# Reshaping an antibody interface against UPF0250 protein CMP95_11285

The target was UPF0250 protein CMP95_11285, from Gammaproteobacteria: MNNRIPLENLKIQFPCEYPIKVIGTTSPKFFMTVMQILLKYDPSLSLAKTSERMSREGKYTSITFQFFAQGEQQLKSMFAELKNCSMVRLVL

The starting binder was an antibody Fv, with heavy and light variable domains: VH: QVQLVQSGAEVKKPGSSVKVSCKASGGSIDKSLISWVRQAPGQGLEYLGWILPAGDFIKYNEKFKGRVTITADKSTSTAYMELSSLRSEDTAVYYCARLEDDDDDDTLDYYWGQGTMVTVSS VL: DVVMTQSPLSLPVTLGQPASISCRSSQSLLYDKDNNFLYWFQQRPGQSPRRLIYKGSTRASGVPDRFSGSGSGTDFTLKISRVEAEDVGVYYCMQAERLIMTFGQGTKLEIK

A model of the two together, with the target as the first chain:
Amino acid sequence: MNNRIPLENLKIQFPCEYPIKVIGTTSPKFFMTVMQILLKYDPSLSLAKTSERMSREGKYTSITFQFFAQGEQQLKSMFAELKNCSMVRLVL
Amino acid sequence: QVQLVQSGAEVKKPGSSVKVSCKASGGSIDKSLISWVRQAPGQGLEYLGWILPAGDFIKYNEKFKGRVTITADKSTSTAYMELSSLRSEDTAVYYCARLEDDDDDDTLDYYWGQGTMVTVSS
Amino acid sequence: DVVMTQSPLSLPVTLGQPASISCRSSQSLLYDKDNNFLYWFQQRPGQSPRRLIYKGSTRASGVPDRFSGSGSGTDFTLKISRVEAEDVGVYYCMQAERLIMTFGQGTKLEIK
Repeated sequence: MNNRIPLENLKIQFPCEYPIKVIGTTSPKFFMTVMQILLKYDPSLSLAKTSERMSREGKYTSITFQFFAQGEQQLKSMFAELKNCSMVRLVL
Repeated sequence: QVQLVQSGAEVKKPGSSVKVSCKASGGSIDKSLISWVRQAPGQGLEYLGWILPAGDFIKYNEKFKGRVTITADKSTSTAYMELSSLRSEDTAVYYCARLEDDDDDDTLDYYWGQGTMVTVSS
Repeated sequence: DVVMTQSPLSLPVTLGQPASISCRSSQSLLYDKDNNFLYWFQQRPGQSPRRLIYKGSTRASGVPDRFSGSGSGTDFTLKISRVEAEDVGVYYCMQAERLIMTFGQGTKLEIK
């Protein structure tokens, strides 16, 4: 498949709502840790725009947020902190 | 030091409801995870559910879903558990527990309230 | 649901002697190479539970070193090297991996 526009040439216009998916081991601590990090970078985050799914056996949870992104540096810092959590498997 | 102070003992009739409060001293519950656990006389511990006020996450043990309502008031640093349609088998000590993130060991610290005895009798 | 099974359910022990409590989960609690979503709690008579062990084997702050946790995956053990009078109470294992935590049935430790 040929992409006529390379992905690095696509620019995100800030500020914007940016969908972030966090996948990790299901536990109350997973919810605590993810929320603490996200609220640090977006204090306006609300549950009304948040969705969650669990794996069939309940071992993993995926939470999707509509994160208010104010800049690339904010996103990069938040992603780095999420990826550094032992319970977090993937951040998309 | 974090302390949880629960409301006093209650005597209730079958079919009524009870609402137990759990107030955190020395800080906000906004970023805390508050759990509710009960223990019938001579029985083991049974998890009811938890609330994370920061994200409005509320999770219930399926056994109690429909009868248990867990809420929090951030302005008073107080969590609540309400159990409706009470039966005699709901007689138990009800505990709240505050779960905190431990940055160094990736676990939950547990701080338990003193317990609230709820007696359901006719 | 993750089912937690403790044995024995009643454990009479002579002062100064060791005690051992087994806990088995219906599913593996291992979440990384060395760590398990497993807690041990102690409940003394008339008191709220308190945390003894987390991650399966790590002793909580303020817990005497005569308490130790071992095991991984589905099989876990709490040991008390020398039982003291203050150790009387009920001991619970608890899994913290799923959305709602579940407890074992409890082991009542008594002095003979």

The site centered on a target helix bearing Pro28, Phe31, Met32 and Met35, which formed a hydrophobic patch with nearby Leu47. The target's Lys29, Glu52 and Lys59 offered charged partners. Binder residues are marked heavy or light below, and unmarked ones belong to the target. Numbering runs sequentially along each chain rather than following an antibody scheme.

All structures and binding changes were computed, not measured.

## 1. CDR-H1 and CDR-H2

Our model estimated that heavy L33M+G55P diminished binding. Heavy Leu33 had rested against target Pro28 and Met32, while heavy Gly55 grazed Met35 and Leu47. The mutant had a longer side chain and a stiffer backbone, but no reliable placement to show which mattered.

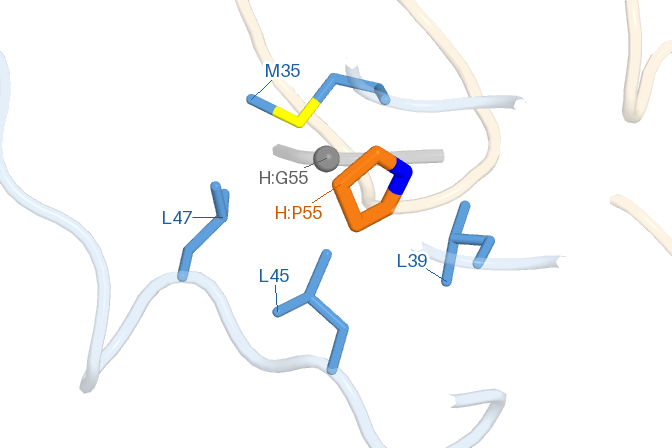
Heavy G55P near Met35, Leu39 and Leu47, with the old side chain gray, the new one orange and target residues blue. In every panel, a dashed line is a polar contact in that particular model; the text goes by what most predictions agree on, which may be fewer bonds.

## 2. CDR-H3 and CDR-L3

According to the prediction, heavy D101I + light L99D made the binder worse at holding the target. The substitutions removed heavy Asp101's salt bridge to Lys29 and put a charge where light Leu99 had met Thr26, Phe31 and Met54. The new arrangement was uncertain, and neither could be blamed alone.

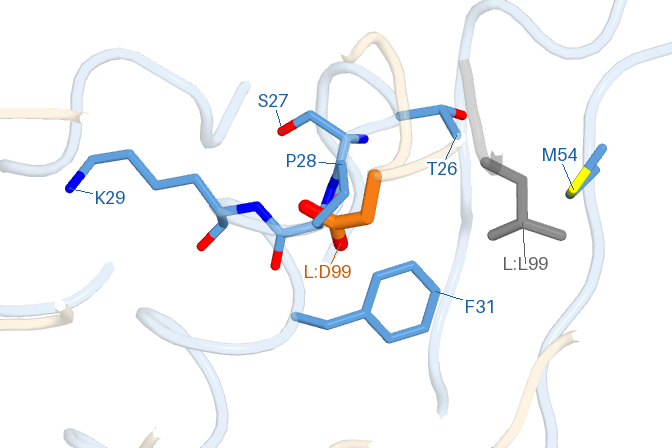
Light L99D, overlaid on the earlier pose, near target Thr26, Phe31 and Met54.

## 3. CDR-H2 and CDR-H3

The modelled interface after heavy F57Y+D101I was less stable. Heavy Phe57 had nestled among Phe31, Met35, Leu47 and Ile63. Tyrosine added a hydroxyl to that ring, while isoleucine again removed the charge facing Lys29. Where either settled was unresolved.

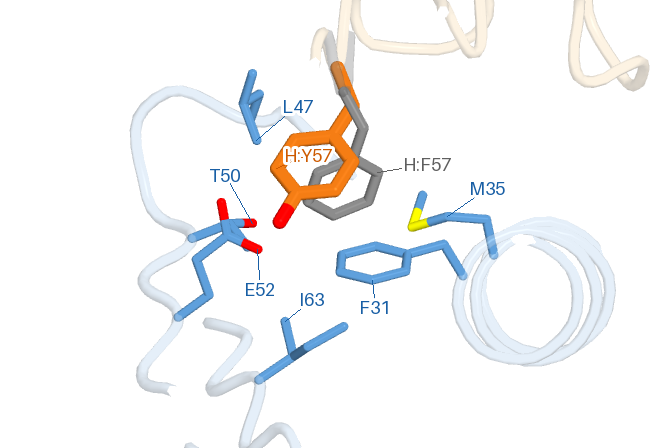
Heavy F57Y, overlaid on the earlier pose, near target Phe31, Leu47 and Glu52.

## 4. CDR-H3 and CDR-L1

The heavy L99V + light F37E mutant was predicted to perform about on par with the working design. Heavy Val99 pressed against Met32, which leucine had only brushed. Light Glu37 gave up the ring's contacts with Thr25, Ser27 and Met87 and merely skimmed Lys29. Packing also lapsed between heavy Asp106 and Lys29, and between light Leu99 and Met54. Gains and losses may have cancelled, and the starting sequence stayed.

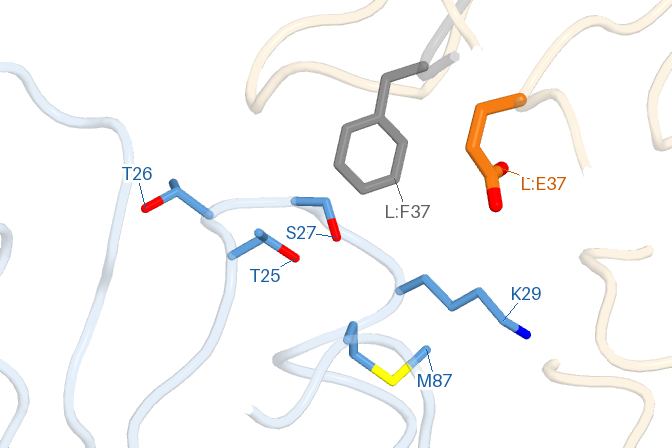
Light F37E near target Thr25, Ser27, Lys29 and Met87.

## 5. CDR-H1 and CDR-H2

When heavy L33M+L52I was introduced, predicted binding declined. Both leucines had lain on the target helix, heavy Leu33 against Pro28 and Met32, and heavy Leu52 against Phe31, Met32 and Met35. The replacements were still hydrophobic, and without a dependable structure the decline went unexplained.

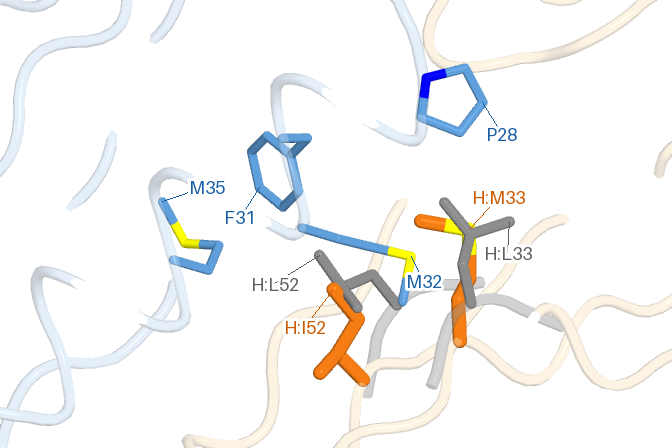
Heavy L33M+L52I near target Pro28, Phe31, Met32 and Met35.

## 6. CDR-H1 and CDR-H2

Our model estimated that heavy L33M+F57Y weakened binding. These conservative substitutions altered side chains facing the hydrophobic patch, around Pro28 and Leu47 respectively. The mutant could not be placed with confidence, so its contacts offered no explanation.

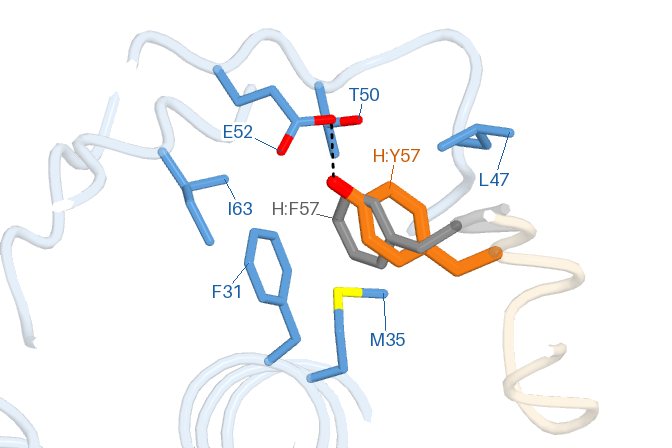
Heavy F57Y near target Phe31, Met35, Leu47 and Glu52.

## 7. CDR-H2 and CDR-L3

According to the prediction, heavy G55P + light L99D made the binder better at holding the target. Where glycine had hardly reached, heavy Pro55 fitted against Met35, Leu39 and Leu47. Light Asp99 kept leucine's contact with Met54 but lost Thr26 and Phe31, and sat near the similarly charged Glu52.

Elsewhere, heavy Lys31 gained a backbone hydrogen bond to Gln36 and light Glu97 settled against Thr25 and Lys59, while heavy Asp106 stopped packing against Lys29. Proline's added nonpolar surface may have helped, though each substitution had lost with another partner. This mutant became the working design.

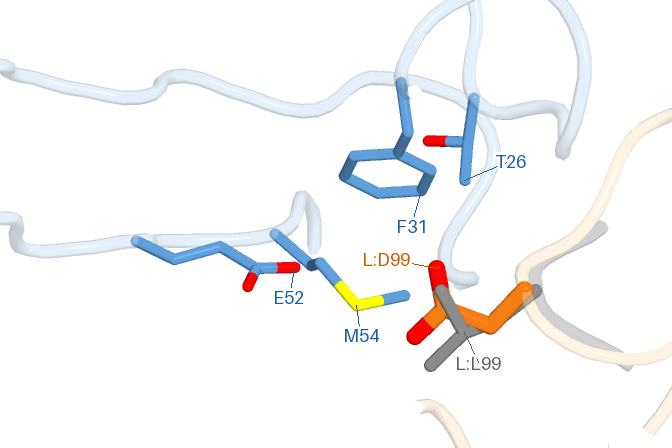
Light L99D near target Thr26, Phe31, Glu52 and Met54.

## 8. CDR-H1, CDR-H2 and CDR-L1

The modelled interface after heavy L33M+L52I+F57Y + light K33N was more stable. Heavy Met33 reached Pro28 and Met32, where leucine by now held only Pro28. Heavy Ile52 kept Phe31 and Met32 but released Met35. Heavy Tyr57 preserved the ring's packing and hydrogen-bonded to Glu52. Light position 33 made no lasting contact before or after.

Heavy Lys31 and heavy Asp101 gained packing against Gln36 and Lys29, respectively, while heavy Trp50, heavy Lys59 and heavy Thr107 shed contacts. These heavy substitutions had lost in pairs, so their value apparently depended on their surroundings. The whole set was carried forward.

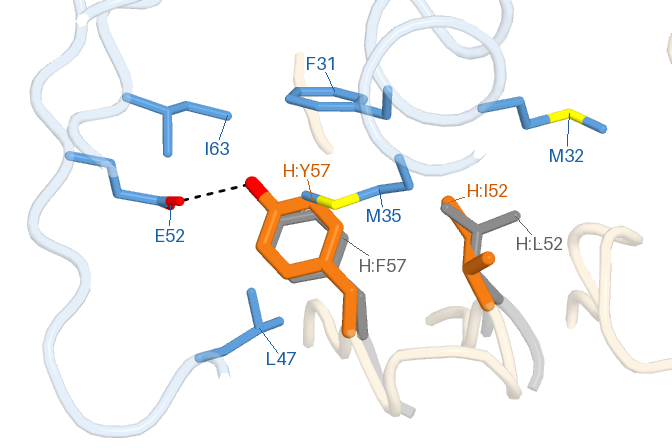
Heavy L52I+F57Y near target Phe31, Met32, Met35 and Glu52.

## 9. CDR-H2 and CDR-H3

The heavy A54I+D101V mutant was predicted to perform far worse than the working design. Heavy Ala54 had just reached Leu39, and isoleucine may have been too bulky there. Valine could replace neither heavy Asp101's salt bridge to Lys29 nor its hydrogen bond to Thr33. No trustworthy structure emerged to distinguish these effects.

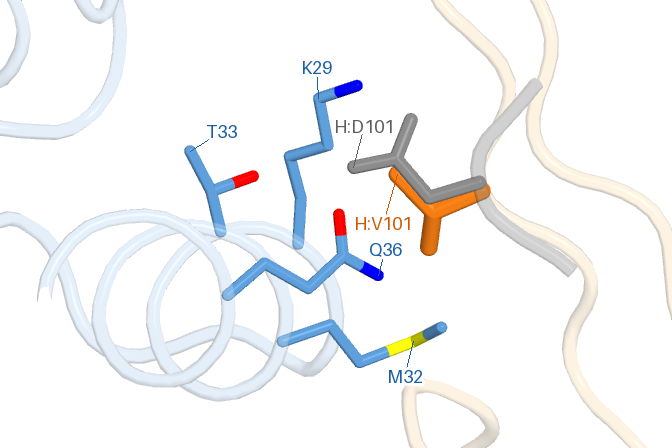
Heavy D101V, overlaid on the earlier pose, near target Lys29, Met32 and Thr33.

## 10. CDR-H3 and CDR-L3

When heavy L99V + light E97V was introduced, predicted binding improved. Heavy Val99 exchanged packing against Pro28 for a glancing touch on Met32. Light Val97 lost the salt bridge to Lys59 and only brushed Thr26 and Gly58. Light Ser28's backbone hydrogen bond to Lys59 and light Phe37's contact with Thr25 also went.

The benefit may have been indirect, since heavy Asp106 regained its packing against Lys29 and formed a salt bridge with it. Both substitutions were kept.

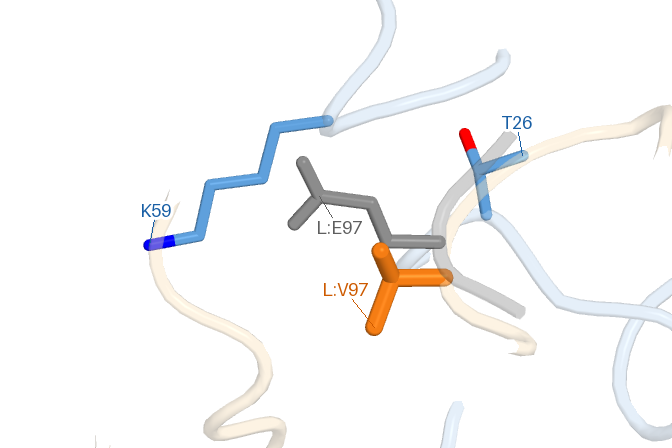
Light E97V near target Thr26 and Lys59.

## 11. CDR-H2, CDR-H3 and CDR-L1

Our model estimated that heavy D56S+V99K+D103N + light F37V greatly diminished binding. Heavy Asp56 had only skimmed Leu47, but heavy Asp103 had formed a salt bridge with Lys29, and light Phe37 had covered Ser27 and Met87. Losing that acid and ring, or putting lysine near hydrophobic Met32, could each have hurt. The new contacts were uncertain.

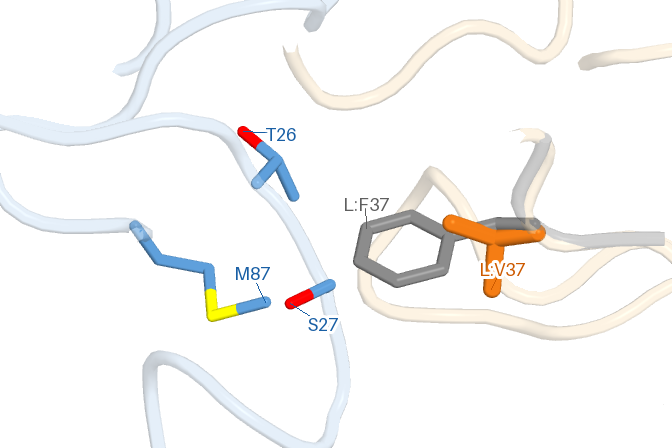
Light F37V, overlaid on the earlier pose, near target Thr26, Ser27 and Met87.

## 12. CDR-H3

According to the prediction, heavy D101I+D103E gave the binder a better hold on the target. Heavy Ile101 traded aspartate's links to Lys29 and Thr33 for hydrophobic contact with Met32. Heavy Glu103 lost its predecessor's salt bridge and found no steady partner. Heavy Asp106 stopped packing against Lys29 but kept its salt bridge, perhaps making the other acids dispensable. That bridge was absent from the starting design, where mutants carrying heavy D101I had lost. Both substitutions joined the working design.

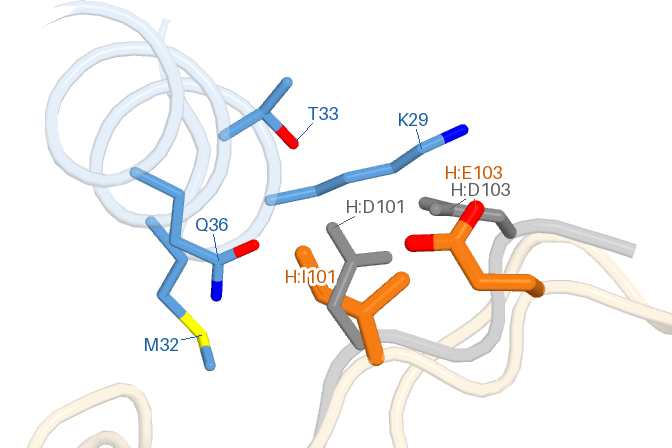
Heavy D101I+D103E near target Lys29, Met32 and Thr33.

## 13. CDR-H2 and CDR-H3

The modelled interface after heavy Y57R+V99Y was far less stable. Arginine replaced a ring that had lain against Phe31, Met35 and Leu47 while bonding to Glu52, and tyrosine added bulk near Met32. Charge in the hydrophobic patch or crowding were possible causes, though the mutant's placement was unresolved.

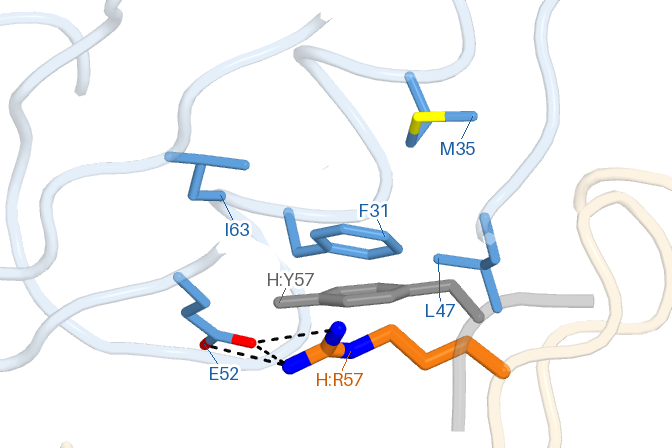
Heavy Y57R near target Phe31, Met35, Leu47 and Glu52.

## 14. CDR-H1 and CDR-H2

The heavy M33F+D56I mutant was predicted to fare much worse than the working design. A rigid ring may not have fitted where flexible heavy Met33 met Pro28 and Met32. Heavy Asp56 had scarcely reached Leu47, so isoleucine may have been left exposed. There was no reliable structure to check either idea.

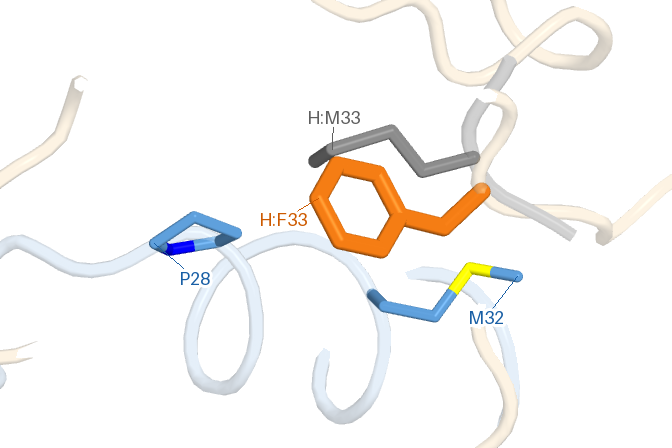
Heavy M33F near target Pro28 and Met32.

## 15. CDR-H2 and CDR-L1

When heavy I52Y+A54F+Y57H + light F37H was introduced, predicted binding fell sharply. Large rings replaced heavy Ile52, beside Phe31 and Met32, and heavy Ala54, near Met35 and Leu39. Smaller, more polar histidines replaced well-packed aromatics. Crowding and lost hydrophobic contact were both plausible, but no convincing complex emerged.

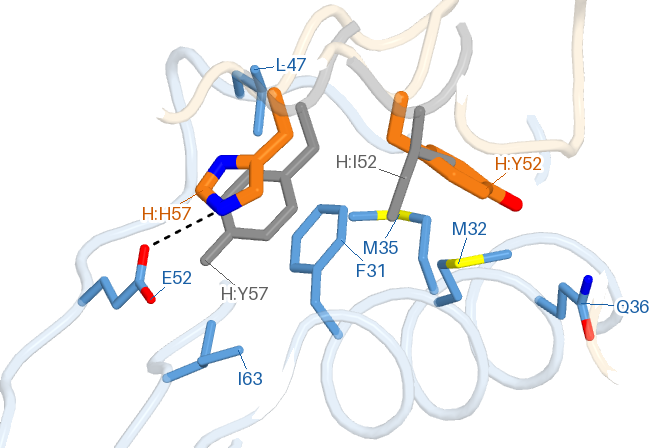
Heavy I52Y+Y57H near target Phe31, Met32, Met35 and Glu52.

## 16. CDR-H2

Our model estimated that heavy A54L+Y57R greatly weakened binding. This mutant again enlarged the alanine near Met35 and Leu39 and removed heavy Tyr57's ring. Arginine could in principle pair with Glu52, but probably could not reproduce the aromatic packing. The bound arrangement remained unclear.

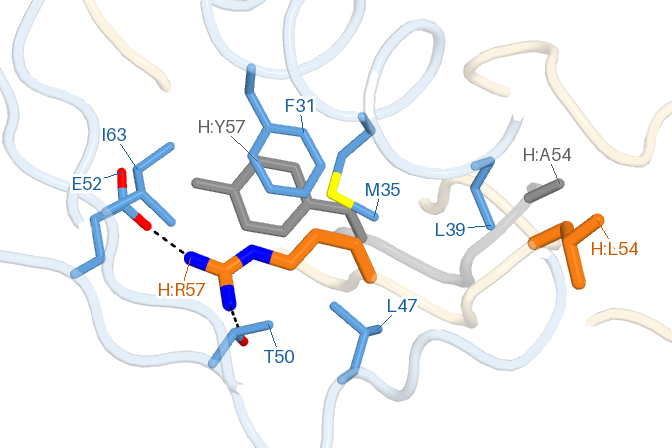
Heavy A54L+Y57R near target Met35, Leu39, Leu47 and Glu52.

## 17. CDR-H1, CDR-H2 and CDR-H3

According to the prediction, heavy M33L+P55G+I101E+D106G made the binder far worse at holding the target. It shortened the side chain facing Pro28, removed the proline beside Leu39, put a charge near Met32 and deleted the salt bridge to Lys29. Any of these might have contributed, and the mutant could not be positioned reliably.

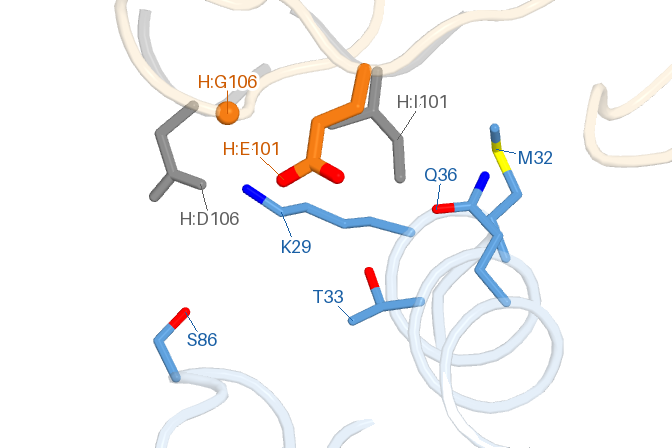
Heavy I101E+D106G near target Lys29, Met32 and Ser86.

## The final design

Mutant 12 was the overall best: VH: QVQLVQSGAEVKKPGSSVKVSCKASGGSIDKSMISWVRQAPGQGLEYLGWIIPAPDYIKYNEKFKGRVTITADKSTSTAYMELSSLRSEDTAVYYCARVEIDEDDDTLDYYWGQGTMVTVSS VL: DVVMTQSPLSLPVTLGQPASISCRSSQSLLYDNDNNFLYWFQQRPGQSPRRLIYKGSTRASGVPDRFSGSGSGTDFTLKISRVEAEDVGVYYCMQAVRDIMTFGQGTKLEIK

It carried heavy L33M+L52I+G55P+F57Y+L99V+D101I+D103E and light K33N+E97V+L99D. Its interface was confidently modelled, and its predicted binding was far better than the starting design's.

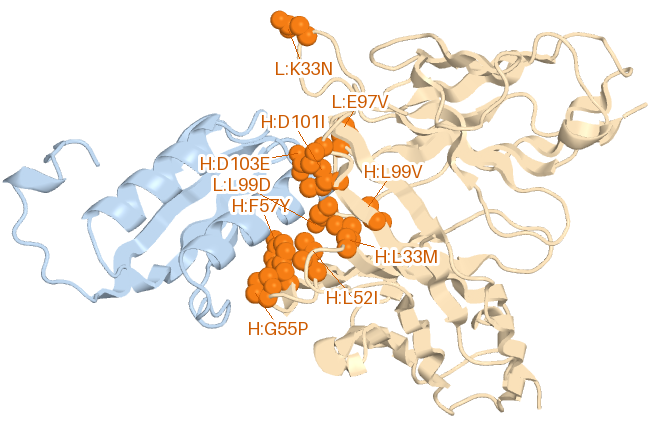
The final complex, with the target pale blue, the binder pale orange and side chains that differ from the start as orange spheres.

## What this target wants

The predictions favored close hydrophobic coverage of the target helix: flexible heavy Met33 on Pro28 and Met32, branched heavy Ile52 and heavy Ile101 around Met32, and compact heavy Pro55 against Met35, Leu39 and Leu47. Aromatics completed the cover, with heavy Trp50 and heavy Tyr57 on Phe31 and light Phe37 on Ser27 and Met87.

They also favored well-placed polar partners: an acid at heavy position 106 for target Lys29, and heavy Lys59 plus the hydroxyl of heavy Tyr57 for target Glu52. The salt bridge to target Lys59 appeared expendable.

The predictions disfavored mutants with bulk at heavy position 54, rings at heavy 33, 52 or 99, or arginine or histidine at heavy 57. No substitution was tested alone, however, and several lost in one combination before being kept in another, so each preference is best judged alongside its neighbors.